The target was an SCP orthologue domain-containing protein from Bifidobacterium aquikefiri.

Target sequence: MQQWAEGARRMLPAQAGEEERSRFVSPDLPRAVWAMSVRYSLYLLQLRAPGPGVEVRVAPWGAVKILDGPASDPHNLTPPDVIELEPDVWLRLACGITTWSEEKQAGHISAIGERDDLSRLLPLV

Starting nanobody (VHH), numbered sequentially along the chain: QVQLQESGGGLVQAGGSLTLSCAVSGLTSSIHAVGWFRQAPGKEREFVAAITVILGITYYTDSVKGRFTISRDNAKNTVFLQMNSLKPEDTAVYYCAAFLLGVDGRAYKQEVYGYWGQGTQVTVSS

The two are predicted to dock like this:
């Protein structure tokens, strides 16, 4: 997690203000750093909001289920609640570099179902 | 659950420098960021600078960029605001505040800060 955040911090201007678009960083880092950071941050998310209700996918490195509610089940005709994010989008959110609404307005959040807003669980670090 | 105490305020000549400190105690593991805000007489409280506790990501308002530097001493749970090239317009009460994990928002918005210090006066004379 810290290696990813250090890479992202180097792309942010040291003295720049609150300019939002300059914060959509995606650092060039080894795949192992991406994988470990995604898996760890998804683990933290699940700890904060355990449950089977919503699947959060950050391909290719991980997915977790979080929040209360019934799991998706074809026998009960329960549609899945799924949130899908690119790894850089997810890690920016987890680190508090960007907000949920900023990433959503940029079209970076793919969500199916009613539970489609994780803003009250973020940041994680 | 989180306590913040500012120190280091005082009177300084224009062009001078001053270092503010914010000592943070209590449930410090719940903190995402520490920020500095200031309020001049008759004005609204405004954002100055913030630093994220674990990752060290920094934020500054435009009027202080290049003059102020926020930093953190991990060993002492202390956040510093180094203020250089001070101007009379920097005269204000300076507050530090804590922005907790799980609160969604930008570090420049005072509404995301759940805990505040009592403030320290900075006066810059011409």
């Amino acid at each position: 997690m810290q290696q990813w955040a250090e890479g992202a911090r180097r792309m942010l201007p040291a003295q720049a203000g609150e300019e939002e678009r300059s914060r959509f960083v995606s650092p060039d880092l080894p795949r192992a750093v991406w994988a470990m950071s995604v898996r760890y941050s998804l683990y933290l998310l699940q700890l904060r909001a355990p449950g089977p209700g919503v699947e959060v996918r950050v391909a290719p490195w991980g997915a977790v289920k979080i929040l209360d509610g019934p799991a998706s089940d074809p026998h009960n005709l329960t549609p899945p609640d799924v949130i899908e994010l690119e790894p850089d989008v997810w890690l920016r959110l987890a680190c508090g570099i960007t907000t949920w609404s900023e990433e959503k307005q940029a079209g970076h959040i793919s969500a199916i179902g009613e539970r489609d807003d994780l803003s009250r669980l973020l940041p994680l670090v | 659950q989180v306590q913040l105490q500012e120190s280091g305020g005082g009177l300084v000549q224009a062009g001078g420098s001053l270092t503010l400190s914010c000592a943070v105690s209590g449930l410090t593991s719940s903190i995402h960021a520490v920020g500095w805000f200031r309020q001049a007489p008759g004005k609204e409280r405004e954002f100055v600078a913030a630093i994220t506790v674990i990752l060290g990501i920094t934020y500054y308002t435009d009027s202080v960029k290049g003059r102020f530097t926020i930093s953190r001493d991990n060993a002492k749970n202390t956040v510093f605001l180094q203020m250089n090239s001070l101007k009379p317009e920097d005269t204000a009460v300076y507050y530090c505040a804590a922005f907790l994990l799980g609160v969604d928002g930008r570090a420049y918005k005072q509404e995301v800060y759940g805990y505040w210090g009592q403030g320290t006066q900075v006066t810059v004379s011409s």

Every structure and binding outcome here came from prediction, and none from experiment.

The first mutant was L101K/D104E, in CDR3. L101 had packed against target L124 and V125, while D104 had touched target S119 and hydrogen-bonded to the backbone of target W100. The pair was expected to enhance affinity and became the baseline. K101 kept the leucine's packing partners. E104 retained the aspartate's contacts, added packing on target T99 and hydrogen-bonded to both the side chain and backbone of target S101. Glutamate's extra methylene plausibly brought the carboxylate within reach of these donors, although the two substitutions were not tested separately. Binder Y60 and Y108 lost their packing on target Q15 and E18, respectively.

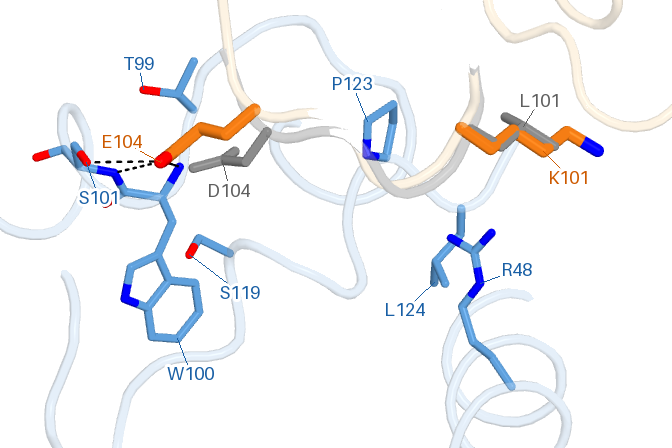
L101K/D104E near target T99, W100, S101, S119 and L124, with old side chains gray, new ones orange and target residues blue. These views use one predicted model apiece and draw its polar contacts as dashes; the description keeps to bonds found in a majority of the models.

G105V/Y108N altered CDR3 farther along. G105 had only grazed target T99, and Y108 had rested on the target loop at A16 and G17. Predicted binding was much weaker, and the mutant could not be placed reliably on the target. Valine may have restricted a turn that needed glycine's flexibility, or asparagine may have been a poor replacement for the broad aromatic ring.

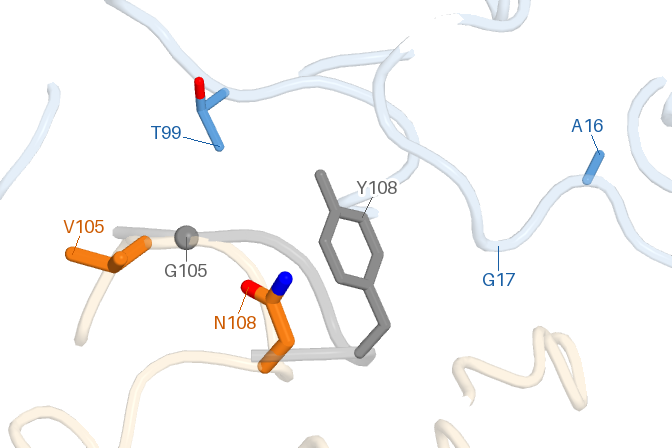
G105V/Y108N with target A16, G17 and T99.

R106N/Y108I replaced the same tyrosine along with a nearby arginine. R106 had formed a salt bridge with target E102 while lying against the like-charged target R23. This mutant was expected to be a far weaker binder. No dependable binding mode emerged. Loss of the salt bridge or of the ring could have been responsible, and the pairing left the two unresolved.

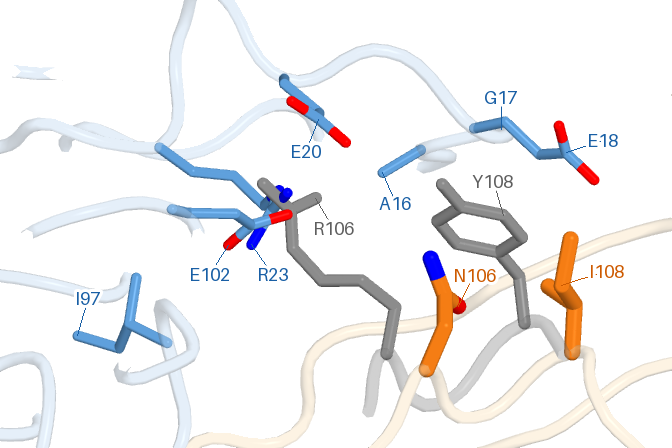
R106N/Y108I with target A16, G17, R23 and E102.

G102I introduced a branched side chain at a CDR3 glycine whose backbone had hydrogen-bonded to the backbone of target P123. It was expected to reduce affinity sharply, and the position of the nanobody became uncertain. Such close main-chain pairing probably left little room for isoleucine, or required a conformation more accessible to glycine.

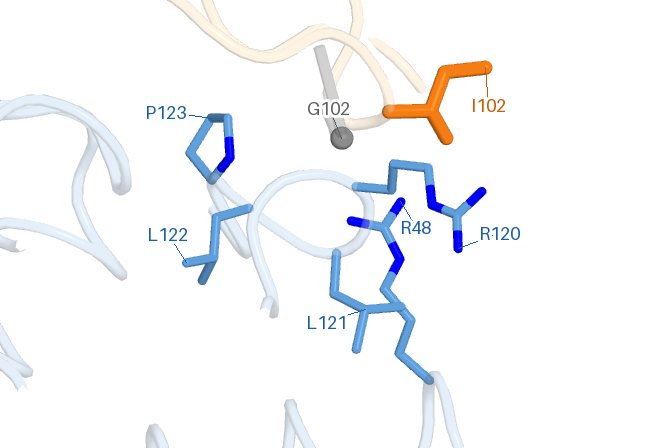
G102I laid onto the baseline pose, beside target L121, L122 and P123.

Next came V103E/E104N. V103 had paired its backbone with that of target L122, and E104 had engaged target T99, W100, S101 and S119. Predicted binding fell far below the baseline. E103 preserved the backbone pairing, but N104 kept only the contact with target S119. The shorter, neutral amide apparently could not sustain the hydrogen bonds to target W100 and S101, though the new charge at binder position 103 may also have contributed.

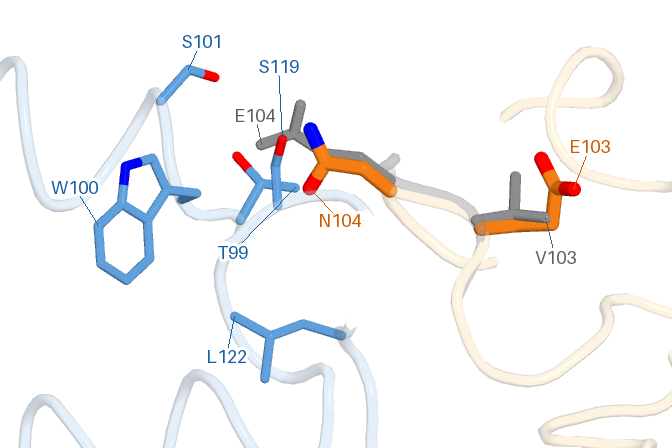
V103E/E104N with target T99, W100, S101, S119 and L122.

In CDR2, L55I changed a leucine that had sat on a hydrophobic patch formed by target A5, C95 and V125. The mutant was expected to be a stronger binder and was carried forward as the baseline. I55 covered the same patch and gained a hydrogen bond from its backbone to target R9, while binder Y108 picked up a contact with target E19. Branching closer to the main chain may have settled the loop more favorably without sacrificing nonpolar packing.

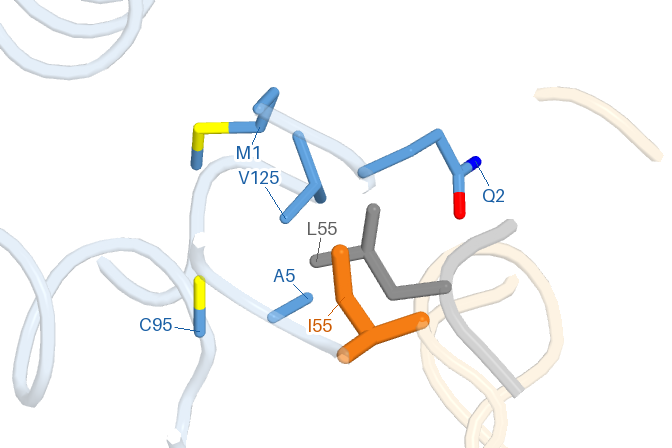
L55I with target Q2, A5, C95 and V125.

H32A/E104N combined a CDR1 substitution with the asparagine tried earlier. H32 had packed on target P123 and V125 and hydrogen-bonded to the V125 backbone, and E104 had held its network around target W100 and S101. A large reduction in affinity was expected. The prediction gave no trustworthy complex, possibly because polar anchors in two loops had been removed at once.

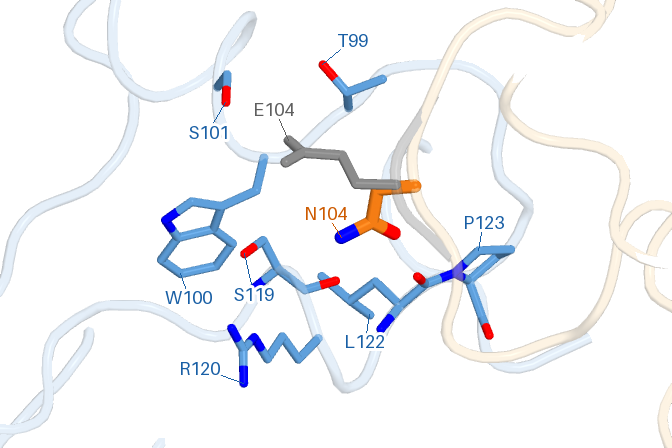
E104N from H32A/E104N, laid onto the baseline pose near target T99, W100, S101 and S119.

I57E put a charge in CDR2 where isoleucine had packed against target R9, L12 and I97. Predicted binding was substantially weaker. The nanobody shifted, and its E57 formed a salt bridge with the target's R57. Binder I55 lost its contacts with target R9 and V125, and binder Y60 lost a backbone hydrogen bond with target A16. The largely nonpolar original site probably accommodated a carboxylate poorly, and the new ion pair did not appear to compensate.

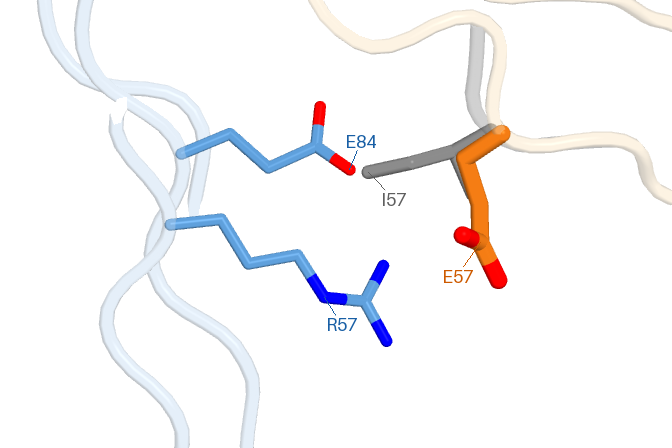
I57E near target R57 and E84, with the baseline binder laid onto the mutant's pose.

H32A/K101L removed the histidine again and restored the starting leucine in CDR3. Both old residues had touched the end of the target chain, H32 at P123 and V125, and K101 at L124 and V125. The mutant was expected to bind far more weakly and had no well-defined placement. Since leucine had been compatible with the starting complex, H32A was the likelier cause, though it was not isolated.

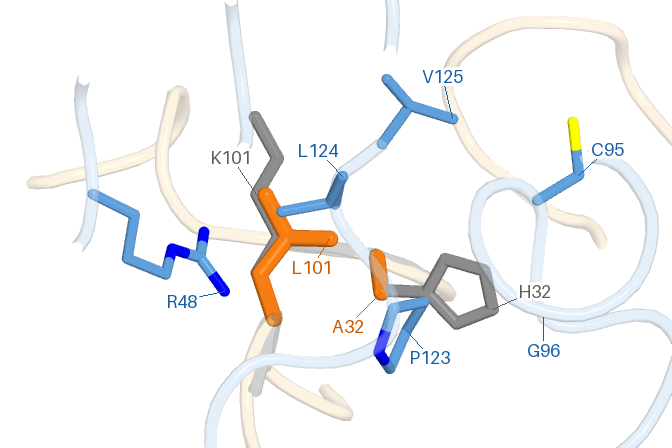
H32A/K101L laid onto the baseline pose, with target P123, L124 and V125.

R106G deleted a CDR3 side chain that, in this baseline, had packed on target E19, hydrogen-bonded to target S22 and the I97 backbone, and formed a salt bridge with target E102. The substitution was expected to reduce affinity greatly. G106 merely brushed target T99. Elsewhere, binder I55 traded target V125 for I97, binder I57 left target R9, and binder Y60 lost its backbone bond to target A16. These distant changes suggested that the side chain had helped to orient the whole nanobody.

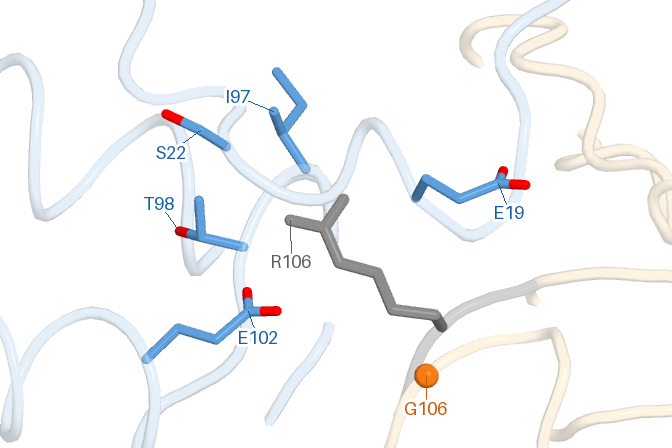
R106G with target E19, S22, I97 and E102.

T28I/R106H replaced that arginine, with its bonds to target S22, I97 and E102, together with a CDR1 threonine that had made no persistent target contact. Predicted binding was stronger, and this mutant became the baseline. H106 hydrogen-bonded to target R23 and E102 and packed on both, as well as on target T99. I28 stayed clear of the target, and binder Y108 lost its contact with target E19. A neutral imidazole can both donate and accept hydrogen bonds, which may have suited a site flanked by opposite charges. An indirect contribution from T28I could not be excluded.

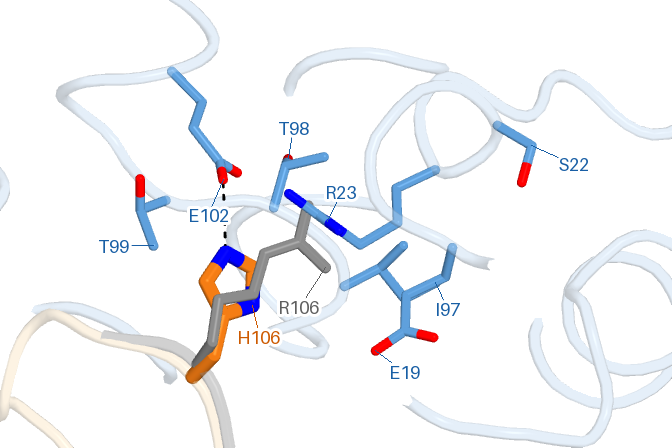
R106H from T28I/R106H, with target E19, S22, R23, T99 and E102.

H32V was a single substitution at the histidine that had packed on target P123 and hydrogen-bonded to the backbone of target V125. It was expected to give a much weaker binder, and no reliable complex was found. This time the loss could be assigned to position 32. Valine offered nonpolar bulk but presumably replaced neither the hydrogen bond nor the flat ring.

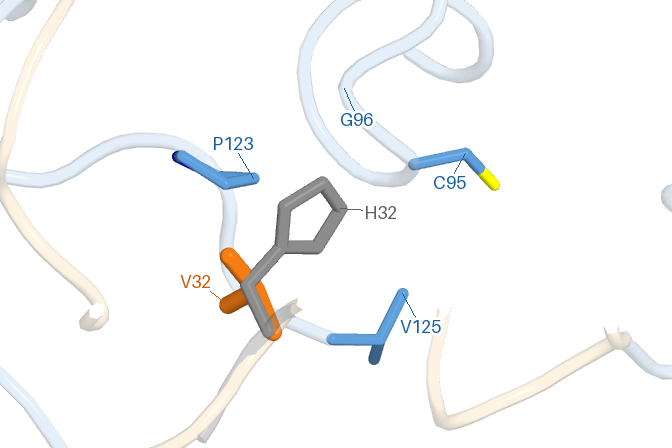
H32V laid onto the baseline pose, near target C95, G96, P123 and V125.

S29D/V103I changed a CDR1 serine with no lasting target contact and the CDR3 valine whose backbone had bonded to target L122. Predicted binding was essentially unchanged, so the baseline was retained. D29 did not engage the target, and I103 kept the backbone bond, which an extra methyl group evidently left undisturbed.

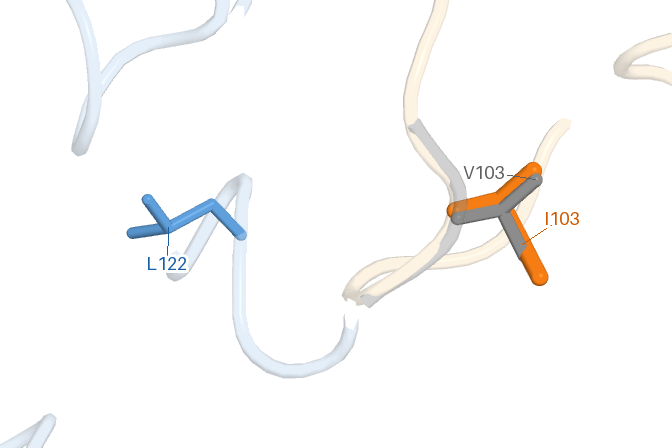
V103I from S29D/V103I, beside target L122.

H32N/I55L placed an amide where histidine had met target P123 and V125, and reverted the isoleucine lying on target A5, C95 and V125. Affinity was expected to drop steeply, and the mutant lacked a credible pose. Leucine had supported a complex before, so suspicion fell mainly on asparagine, which can hydrogen-bond but is shorter than histidine and has no ring. The reversion may have added to the loss.

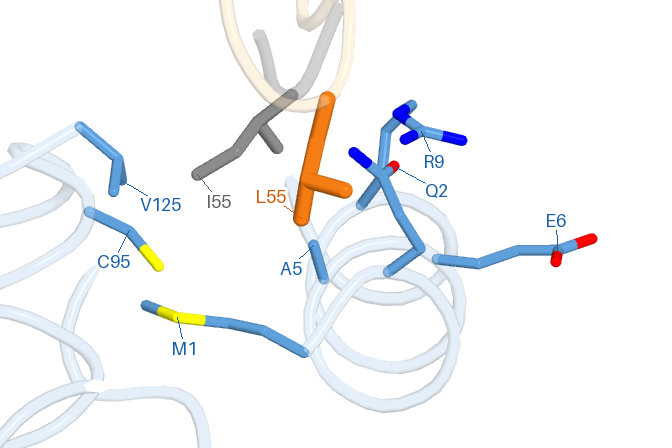
I55L from H32N/I55L, laid onto the baseline pose near target A5, R9, C95 and V125.

I31V/V103I made two conservative changes. I31, in CDR1, had no regular partner on the target, and V103 had contacted target L122 through the backbone. The mutant was expected to bind about as well as the baseline and was not adopted. V31 remained out of contact and I103 again preserved the pairing, consistent with neither small change mattering much to the interface.

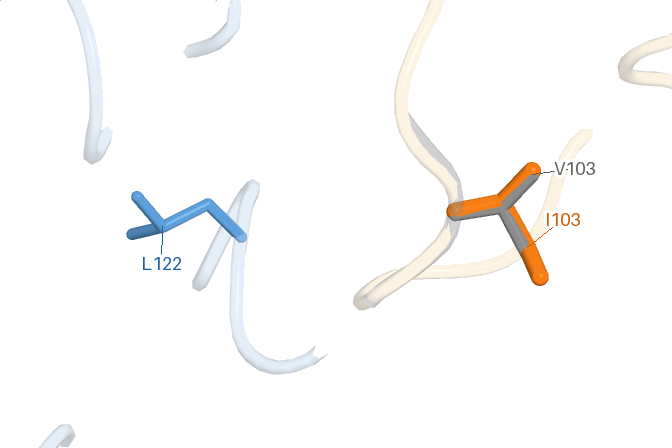
V103I from I31V/V103I, beside target L122.

In I55K/V103L, lysine replaced the isoleucine packed on target A5, C95 and V125, and leucine replaced the valine paired with the target L122 backbone. Predicted binding was far weaker, with no convincing arrangement of the two proteins. A positive charge on a hydrophobic patch near target R9 was a plausible cause. Leucine at position 103 was not tested alone, however, and its different branching could also have disturbed CDR3.

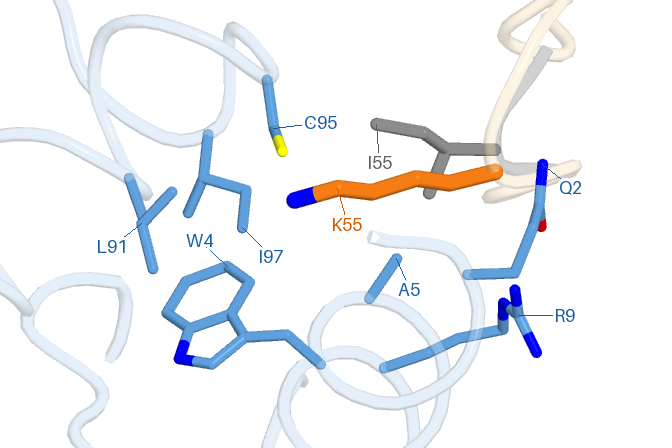
I55K from I55K/V103L, laid onto the baseline pose near target A5, R9, C95 and I97.

K101P/H106R changed two CDR3 residues. K101 had packed on target L124 and V125 and hydrogen-bonded through its backbone to target R48, while H106 had linked target R23 and E102 and touched T99. The pair was expected to reduce affinity considerably. R106 recovered its earlier contacts, including the salt bridge with target E102. P101 packed on target R48 and P123 instead of L124 and V125, and binder G102 and V103 lost their backbone bonds to target P123 and L122. Proline's rigid ring probably pulled this segment out of register, although giving up histidine may also have been costly.

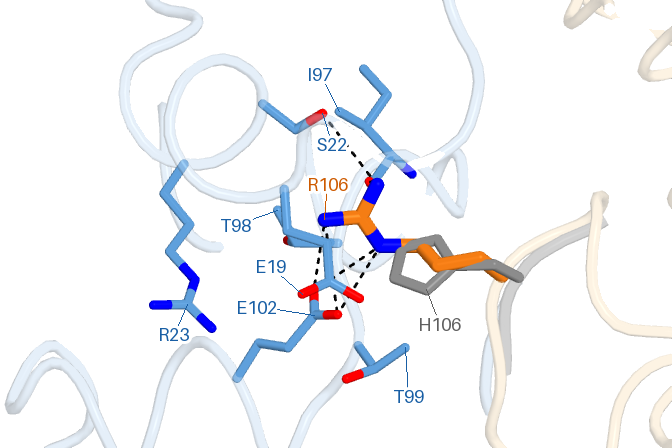
H106R from K101P/H106R, with target E19, S22, R23, I97 and E102.

H32Q/Y108K replaced the histidine at target P123 and V125 and the tyrosine resting on target A16. This mutant was expected to be a much weaker binder, and its placement was unreliable. Glutamine may have failed to mimic the imidazole's shape, and lysine lacked tyrosine's flat packing surface. Either could have accounted for the result.

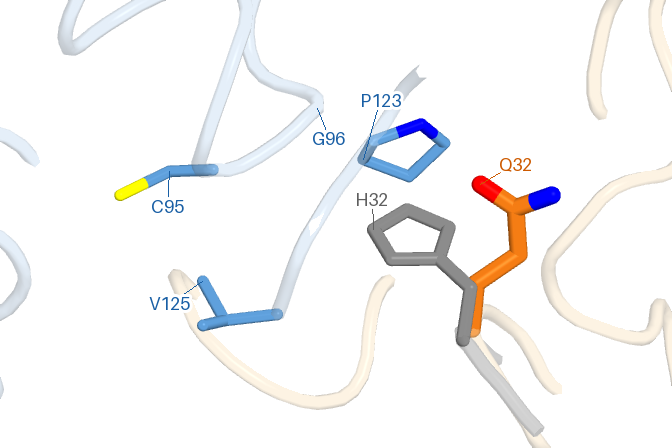
H32Q from H32Q/Y108K, with target C95, G96, P123 and V125.

The best design overall was therefore the baseline reached with T28I/R106H, carrying T28I/L55I/L101K/D104E/R106H. Its predicted binding was far stronger than that of the starting nanobody, and its interface was modelled with confidence.

Final sequence: QVQLQESGGGLVQAGGSLTLSCAVSGLISSIHAVGWFRQAPGKEREFVAAITVIIGITYYTDSVKGRFTISRDNAKNTVFLQMNSLKPEDTAVYYCAAFLKGVEGHAYKQEVYGYWGQGTQVTVSS

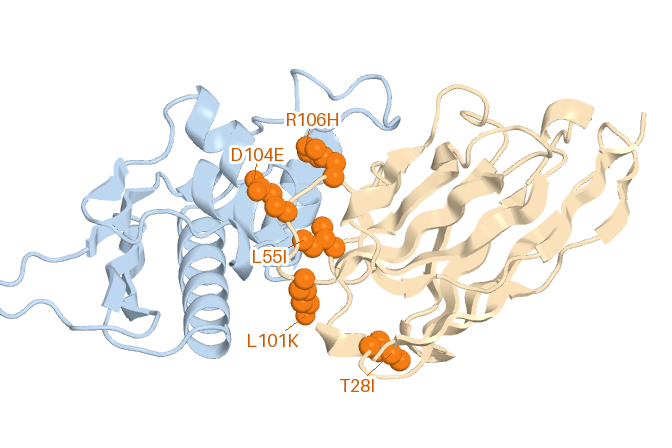
The whole final complex, with the target pale blue, the binder pale orange and side chains that differ from the start shown as orange spheres.

Taken together, the predictions favored a binder that gripped the end of the target chain, from L122 to V125. Binder G102 and V103 supplied backbone pairing, while K101 and H32 packed alongside. Glycine was preferred to isoleucine at 102, whereas valine and isoleucine both suited 103. Every mutant lacking H32 was predicted to bind much more weakly, though only H32V isolated that position.

In CDR2, the predictions favored branched hydrophobic side chains: I55 on target A5, C95 and V125, and I57 on target R9, L12 and I97, with I54 also covering target V125. On the polar side of the interface, the preferred designs had the long carboxylate of E104 reaching target W100 and S101, and the compact imidazole of H106 linking target R23 and E102. Binder Y60, K65 and Y108 covered the target loop at Q15 and A16. Positions 28, 29 and 31 made no sustained contact and tolerated the changes tried.

The predictions argued most directly against bulk at binder position 102, a negative charge at 57, valine at 32 and removal of the side chain at 106. Lysine at 55, proline at 101, glutamate or leucine at 103, asparagine at 104 or 106, valine at 105 and replacement of Y108 also looked worth avoiding, but that evidence came only from paired substitutions.